Substitutions in a nanobody against a DUF1330 protein

The target is a DUF1330 domain-containing protein from Pseudomonadota.

Target sequence: MSKGYWIVRVSVTNPEGYPAYLQAAKPAFEKYGAHFVVRGGQYECMEGTARERNVVVEFADLATANACYQSPEYQAAKAVRQRHAEADFVIIEGA

Starting nanobody, numbered sequentially along the chain: EVQLQASGGGFVQPGGSLRLSCAASGATGSFYTMGWFRQAPGKEREFVSAISSSSSGTHYYADSVKGRFTISRDNSKNTVYLQMNSLRAEDTATYYCAWLDLDSYKPGYQYWGQGTQVTVSS

Here is the predicted structure of the unmutated complex.
């Protein structure tokens, strides 16, 4: 069974408020078994452009990854995130 | 557990320059922001500038200091600098260094230094 992934690239526009998003998202991550494979690590932009925070989250499968994103818990957190950050957000099936 | 030591304040005439520094110790974690705030007598503390720990070194400025102040960071140390040029009397304040752990699950800066006095007067 292929895993499901969030690939999220984030520019933090209001750092003072950004941790509130993480607080709000925590219940969704716990409920849907989110496993952070990459969480804001050091990076090097080899080609093109990069955002300052890069995140990869692994879920049991694509359906679970989508369910987490669409959940009431995560949608509430998304509203907080969008006040404090801009993101390119992709949900994708693993190999 | 993060301790912040701000320095570099002083007395300067209008139009002059000062460079503040803030050294952090006891820090853990890799995703944080160090910032400068200031407070003049009888006024609320206000944001001045901040810089993130990210590889891009994203930096932020209050509108009142854009073009005059420059924030920078020494990646080999947890030290930030605030270069203050074209200083004005309105810049007179105690300047405080602050630390924000972006992965803390708590909004707002969590650790604060004791401050350094900047006085701009002719």
């Amino acid at each position: 069974m292929s895993k499901g992934y969030w690939i999220v690239r984030v520019s933090v526009t209001n750092p003072e408020g950004y941790p509130a998003y993480l607080q709000a998202a925590k219940p969704a991550f716990e409920k849907y078994g989110a496993h952070f494979v990459v969480r804001g690590g050091q990076y090097e932009c080899m080609e093109g452009t990069a955002r300052e925070r890069n995140v990869v989250v692994e879920f049991a499968d694509l359906a679970t990854a989508n369910a987490c994103y669409q959940s009431p818990e995560y949608q509430a957190a998304k509203a907080v995130r969008q006040r404090h950050a801009e993101a390119d957000f992709v949900i994708i099936e693993g190999a | 557990e993060v301790q912040l030591q701000a320095s570099g304040g002083g007395f300067v005439q209008p139009g002059g320059s000062l460079r503040l520094s803030c050294a952090a110790s006891g820090a853990t974690g890799s995703f944080y922001t160090m910032g400068w705030f200031r407070q003049a007598p009888g006024k609320e503390r206000e944001f001045v500038s901040a810089i993130s720990s990210s590889s891009s070194g994203t930096h932020y400025y209050a509108d009142s200091v854009k073009g005059r102040f420059t924030i920078s960071r020494d990646n080999s140390k947890n030290t930030v600098y605030l270069q203050m040029n074209s200083l004005r009397a309105e810049d007179t304040a105690t300047y405080y260094c602050a630390w924000l752990d972006l992965d803390s699950y708590k909004p707002g800066y969590q650790y604060w230094g004791q401050g350094t006095q900047v006085t701009v007067s002719s």

All structures and binding effects here are computational predictions, with no experimental measurements behind them.

Trial 1 combines S52→D, L102→E and Y109→I. Bearing these substitutions, the binder is predicted to bind less strongly, so the starting nanobody remains the working design. Originally, S52 hydrogen-bonds to target E52, L102 lies against target P15 and Y18, and Y109 touches target E16. The variant has no reliable pose. Acids beside a glutamate and a nonpolar patch are plausible liabilities, but no substitution can be singled out.

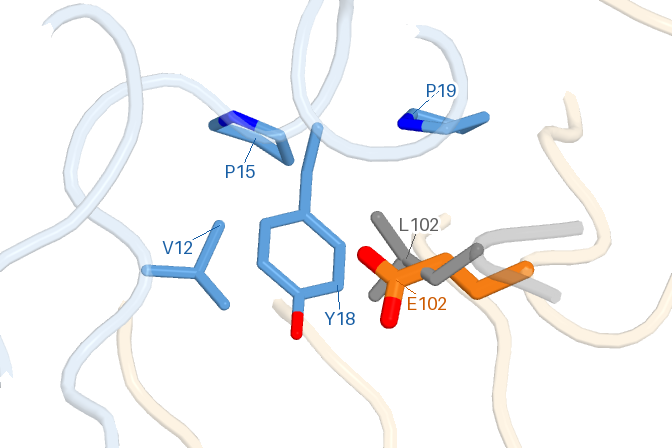
L102→E is overlaid on the earlier pose near target V12, P15, Y18 and P19, with the old side chain gray, the new one orange and target residues blue. Only one of the repeated predictions is pictured each time, with dashes for its possible hydrogen bonds; the description keeps to bonds found in a majority of the models.

In trial 2, the S55→Q variant is expected to roughly keep the affinity of the working design. Glutamine still rests against target Y43 but lacks serine's hydrogen bond to that residue's backbone, suggesting that the bond is dispensable. S55 stays.

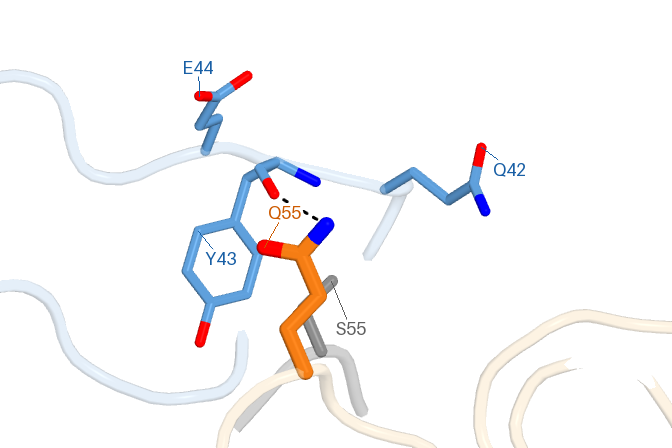
S55→Q is shown with target Q42, Y43 and E44.

If Y109→W goes ahead, as in trial 3, the working design is predicted to be outperformed. Tryptophan preserves this CDR3 position's packing against target E16 and adds a hydrogen bond to it. Elsewhere, binder S55, L102 and Y105 gain contacts with target Q42, V12 and K26, respectively. A broad ring with an NH donor probably suits the loop glutamate, and W109 is carried forward.

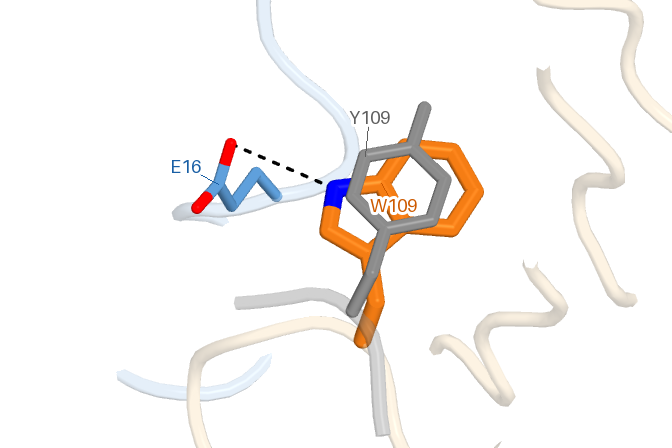
Y109→W is shown beside target E16.

In trial 4, scoring S54→R, S56→R and L100→M suggests poorer predicted binding. The two CDR2 serines sit near target E52, while L100 meets target P15. The variant cannot be placed confidently and is set aside. Two arginines may be too bulky here despite their complementary charge, though the methionine could also contribute.

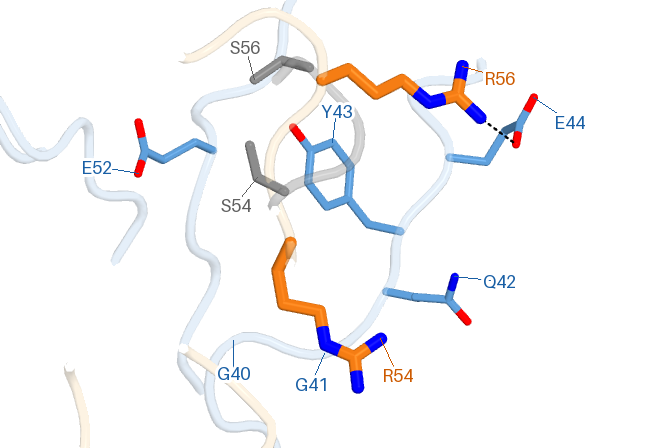
S54→R and S56→R are shown with target G40 through E44 and E52.

Carrying D103→R in trial 5, the binder is greatly impaired in predicted binding relative to the working design. D103, in CDR3, forms salt bridges with target R39 and R53, whereas the variant finds no dependable pose. In this setting, reversing the charge probably trades attraction for repulsion. The working design is unchanged.

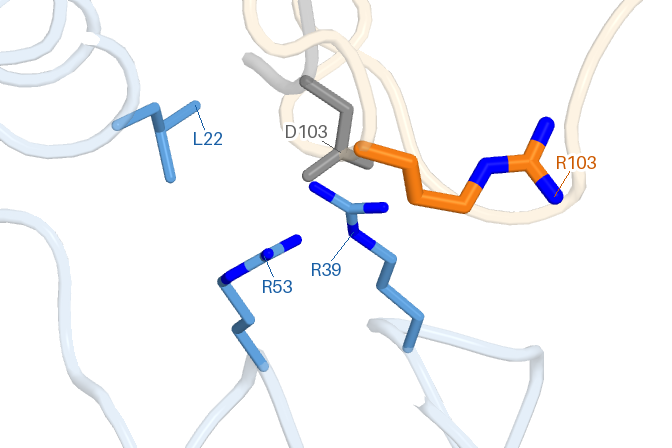
D103→R is shown among target L22, R39 and R53.

Bearing G57→N in trial 6, the binder is predicted to bind with about the same strength. Neither residue makes lasting contact with the target from this CDR2 position, which likely explains the indifference. G57 stays.

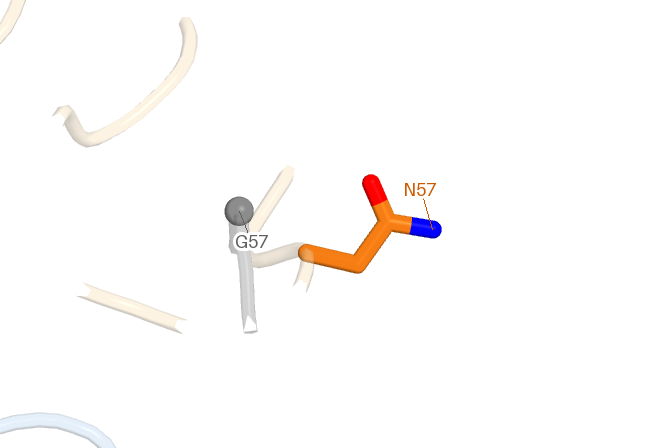
G57→N is shown with no target residue near enough to draw.

In trial 7, the S56→D variant is expected to have much the same affinity as the working design. Serine only grazes target Y43 and E52, while aspartate hydrogen-bonds to Y43. The cost of bringing an acid near that glutamate may offset the new bond. S56 is retained.

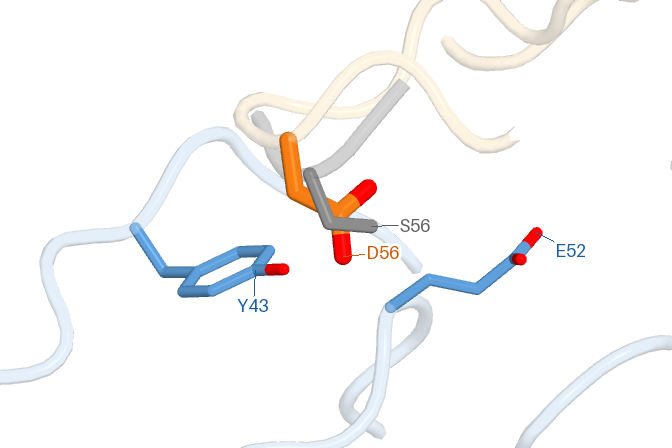
S56→D is shown with target Y43 and E52.

If S54→L is made, as in trial 8, the working design is predicted to remain the better binder. Serine fits against target E52, but the leucine variant has no convincing pose and is dropped. Together with the earlier arginine, this suggests limited room at position 54.

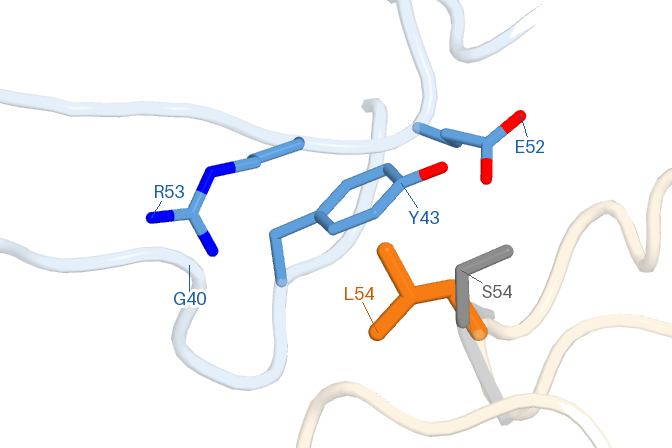
S54→L is shown near target G40, Y43, E52 and R53.

In trial 9, scoring T33→Y suggests better predicted binding. This CDR1 position keeps its contact with target P15 and now also hydrogen-bonds to target E52. Tyrosine seems long enough to serve both loops, offering a ring to the proline and a hydroxyl to the glutamate. Binder S30 also gains a hydrogen bond to the backbone of target R39. Y33 joins the working design.

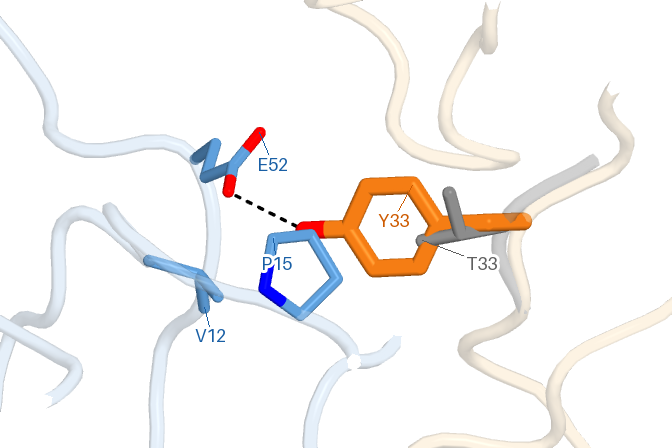
T33→Y is shown with target V12, P15 and E52.

Carrying L100→T in trial 10, the binder is impaired in computed binding. Leucine lies against target P15 and E16, while the shorter threonine only brushes target P19. Nearby, binder L102 loses touch with target V12 and P15. Thinner CDR3 packing probably explains the decline in this context, and the variant is set aside.

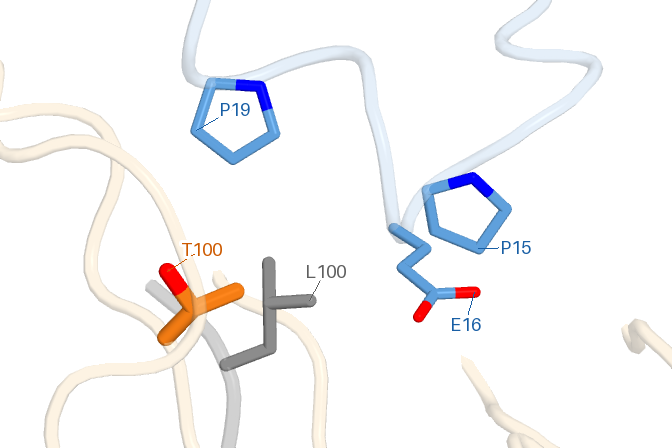
L100→T is shown near target P15, E16 and P19.

Bearing F31→Y, S55→G and P107→G in trial 11, the binder is predicted to bind far less strongly. Y31 adds a hydrogen bond to target E52, but G55 gives up serine's bonds to target Q42 and Y43, and G107 loses proline's close fit against target A20. Two glycines may also loosen the loops, though the three effects cannot be separated. None is kept.

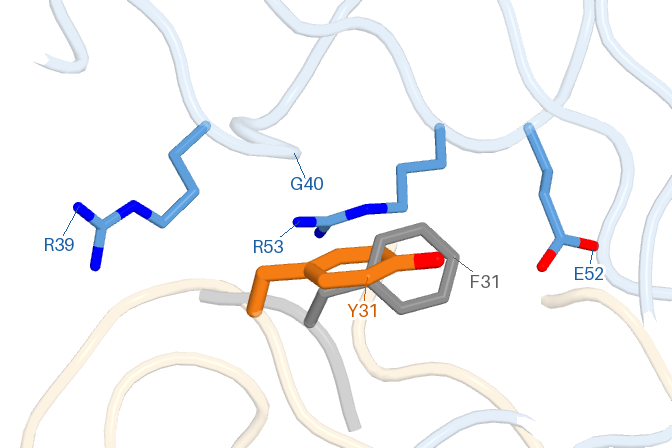
F31→Y is shown with target R39, G40, E52 and R53.

In trial 12, the variant with T58→L, D101→N and L102→P is expected to lose affinity. Position 58 now bonds to target E52 through its backbone, having no hydroxyl, and position 101 remains peripheral. L102 touches target V12, P15, Y18 and R53, whereas proline reaches only Y18. That lost packing is one possible cause, and the working design stands.

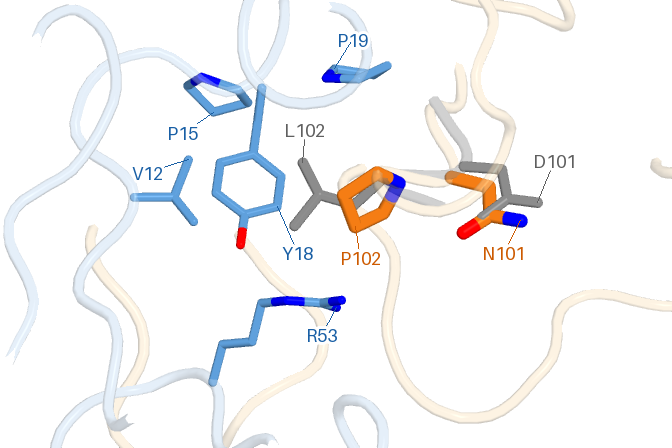
L102→P and D101→N are shown with target V12, P15, Y18, P19 and R53.

If L102→M goes ahead alone, as in trial 13, the working design is predicted to be much the better binder. Methionine still meets target V12, P15 and Y18 but misses R53, and binder S30 and T58 lose their hydrogen bonds to the target. Leucine's branched shape appears to matter beyond simple hydrophobicity, and L102 stays.

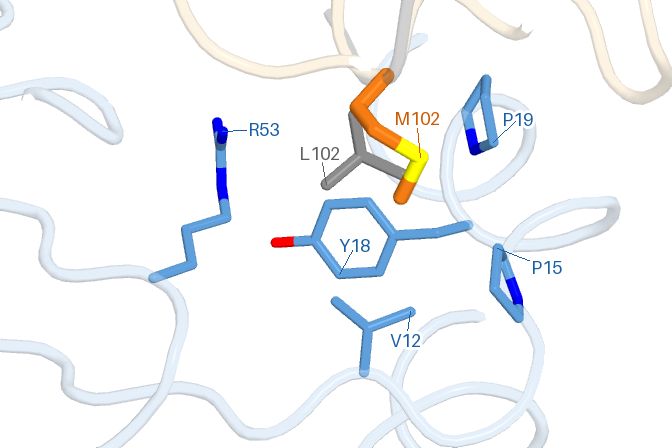
L102→M is shown among target V12, P15, Y18, P19 and R53.

In trial 14, scoring T28→L, L100→T and D103→R suggests far better predicted binding, and all three enter the working design. Position 28 has no stable target contact before or after, and T100 gives up leucine's contacts with target P15 and E16. R103 forfeits the salt bridges but lies against target R39 and hydrogen-bonds to its backbone. Binder framework residues F37 and F47 now meet target E16, while binder Y33 loses its bond to target E52.

Two of these substitutions were unfavorable alone, so their effects depend on the surrounding sequence. The binder may settle differently against the target, but the contacts do not explain the size of the gain or assign it to one substitution.

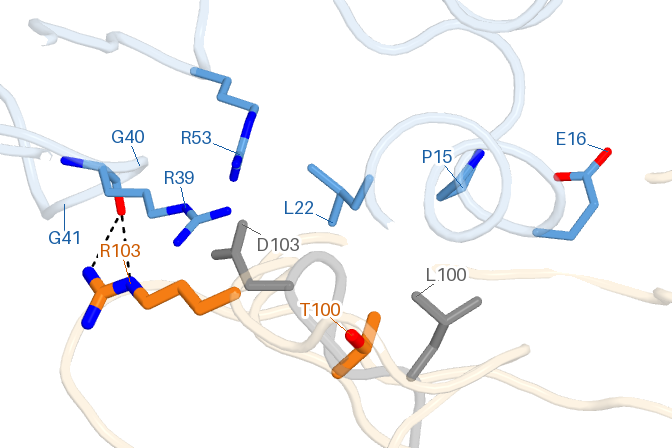
D103→R and L100→T are shown with target P15, E16, L22, R39 and R53.

Carrying T58→H, R103→W and Y105→E in trial 15, the binder is severely impaired in predicted binding. In the working design, T58 bonds to target E52, R103 and Y105 both bond to target R39, and Y105 also lies against target L22, K26 and F29. The variant has no trustworthy pose, perhaps because several anchors change at once, and is discarded.

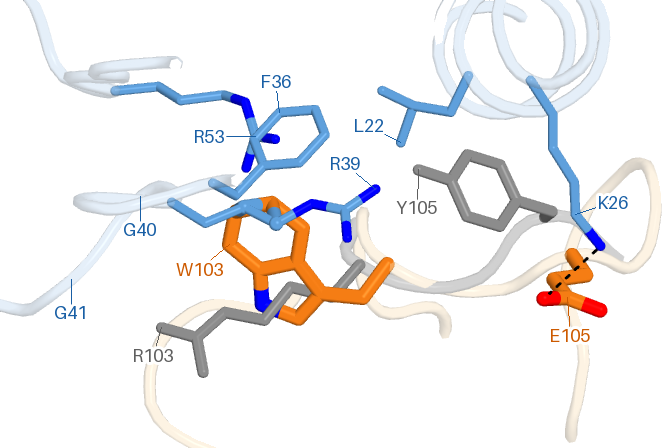
Y105→E and R103→W are shown near target L22, K26, F36, R39 and R53.

Bearing Y105→Q in trial 16, the binder is predicted to bind far less strongly. Glutamine retains contact with target L22 and K26 but loses F29 and R39, including the hydrogen bond. The bonds around target E52 also rearrange. Tyrosine's ring and hydroxyl seem necessary to span the target's helix and strand, so Y105 stays.

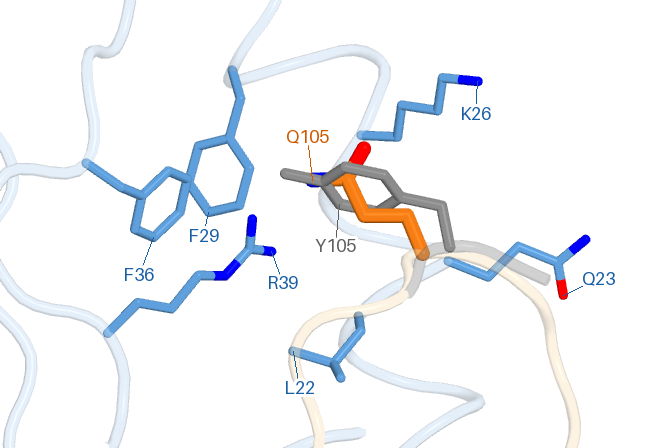
Y105→Q is shown with target L22, Q23, K26, F29, F36 and R39.

The best design overall comes from trial 14. It carries T28→L, T33→Y, L100→T, D103→R and Y109→W, and is predicted to bind far better than the starting nanobody, with a confidently modelled interface.

Final sequence: EVQLQASGGGFVQPGGSLRLSCAASGALGSFYYMGWFRQAPGKEREFVSAISSSSSGTHYYADSVKGRFTISRDNSKNTVYLQMNSLRAEDTATYYCAWTDLRSYKPGWQYWGQGTQVTVSS

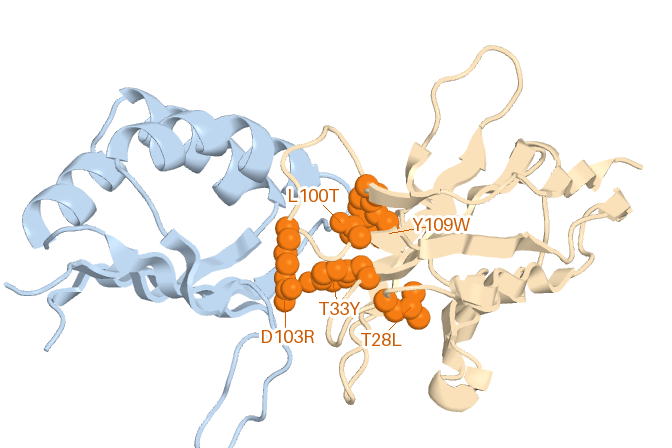
The final complex shows the target in pale blue and the binder in pale orange, with side chains that differ from the start as orange spheres.

Against this target, the predictions favor aromatic side chains around the target's P15 and E16 loop. Binder Y33 and W109 each help as single substitutions, and framework F37, F47 and Y60 complete that surface. Target E52 is served by small hydroxyl-bearing residues, namely binder S52, S54, S56 and T58. In CDR3, the predictions favor leucine at 102 against target Y18 and P19, and tyrosine at 105 between the target's helix and R39. Binder R103 and T100 are favored only as introduced together with L28.

The predictions argue against bulk at binder position 54, replacing L102 even with methionine, and exchanging the ring of Y105 for a flexible polar side chain. The polar substitutions tried singly at binder positions 55 to 57 bring no predicted gain, even when one adds a hydrogen bond.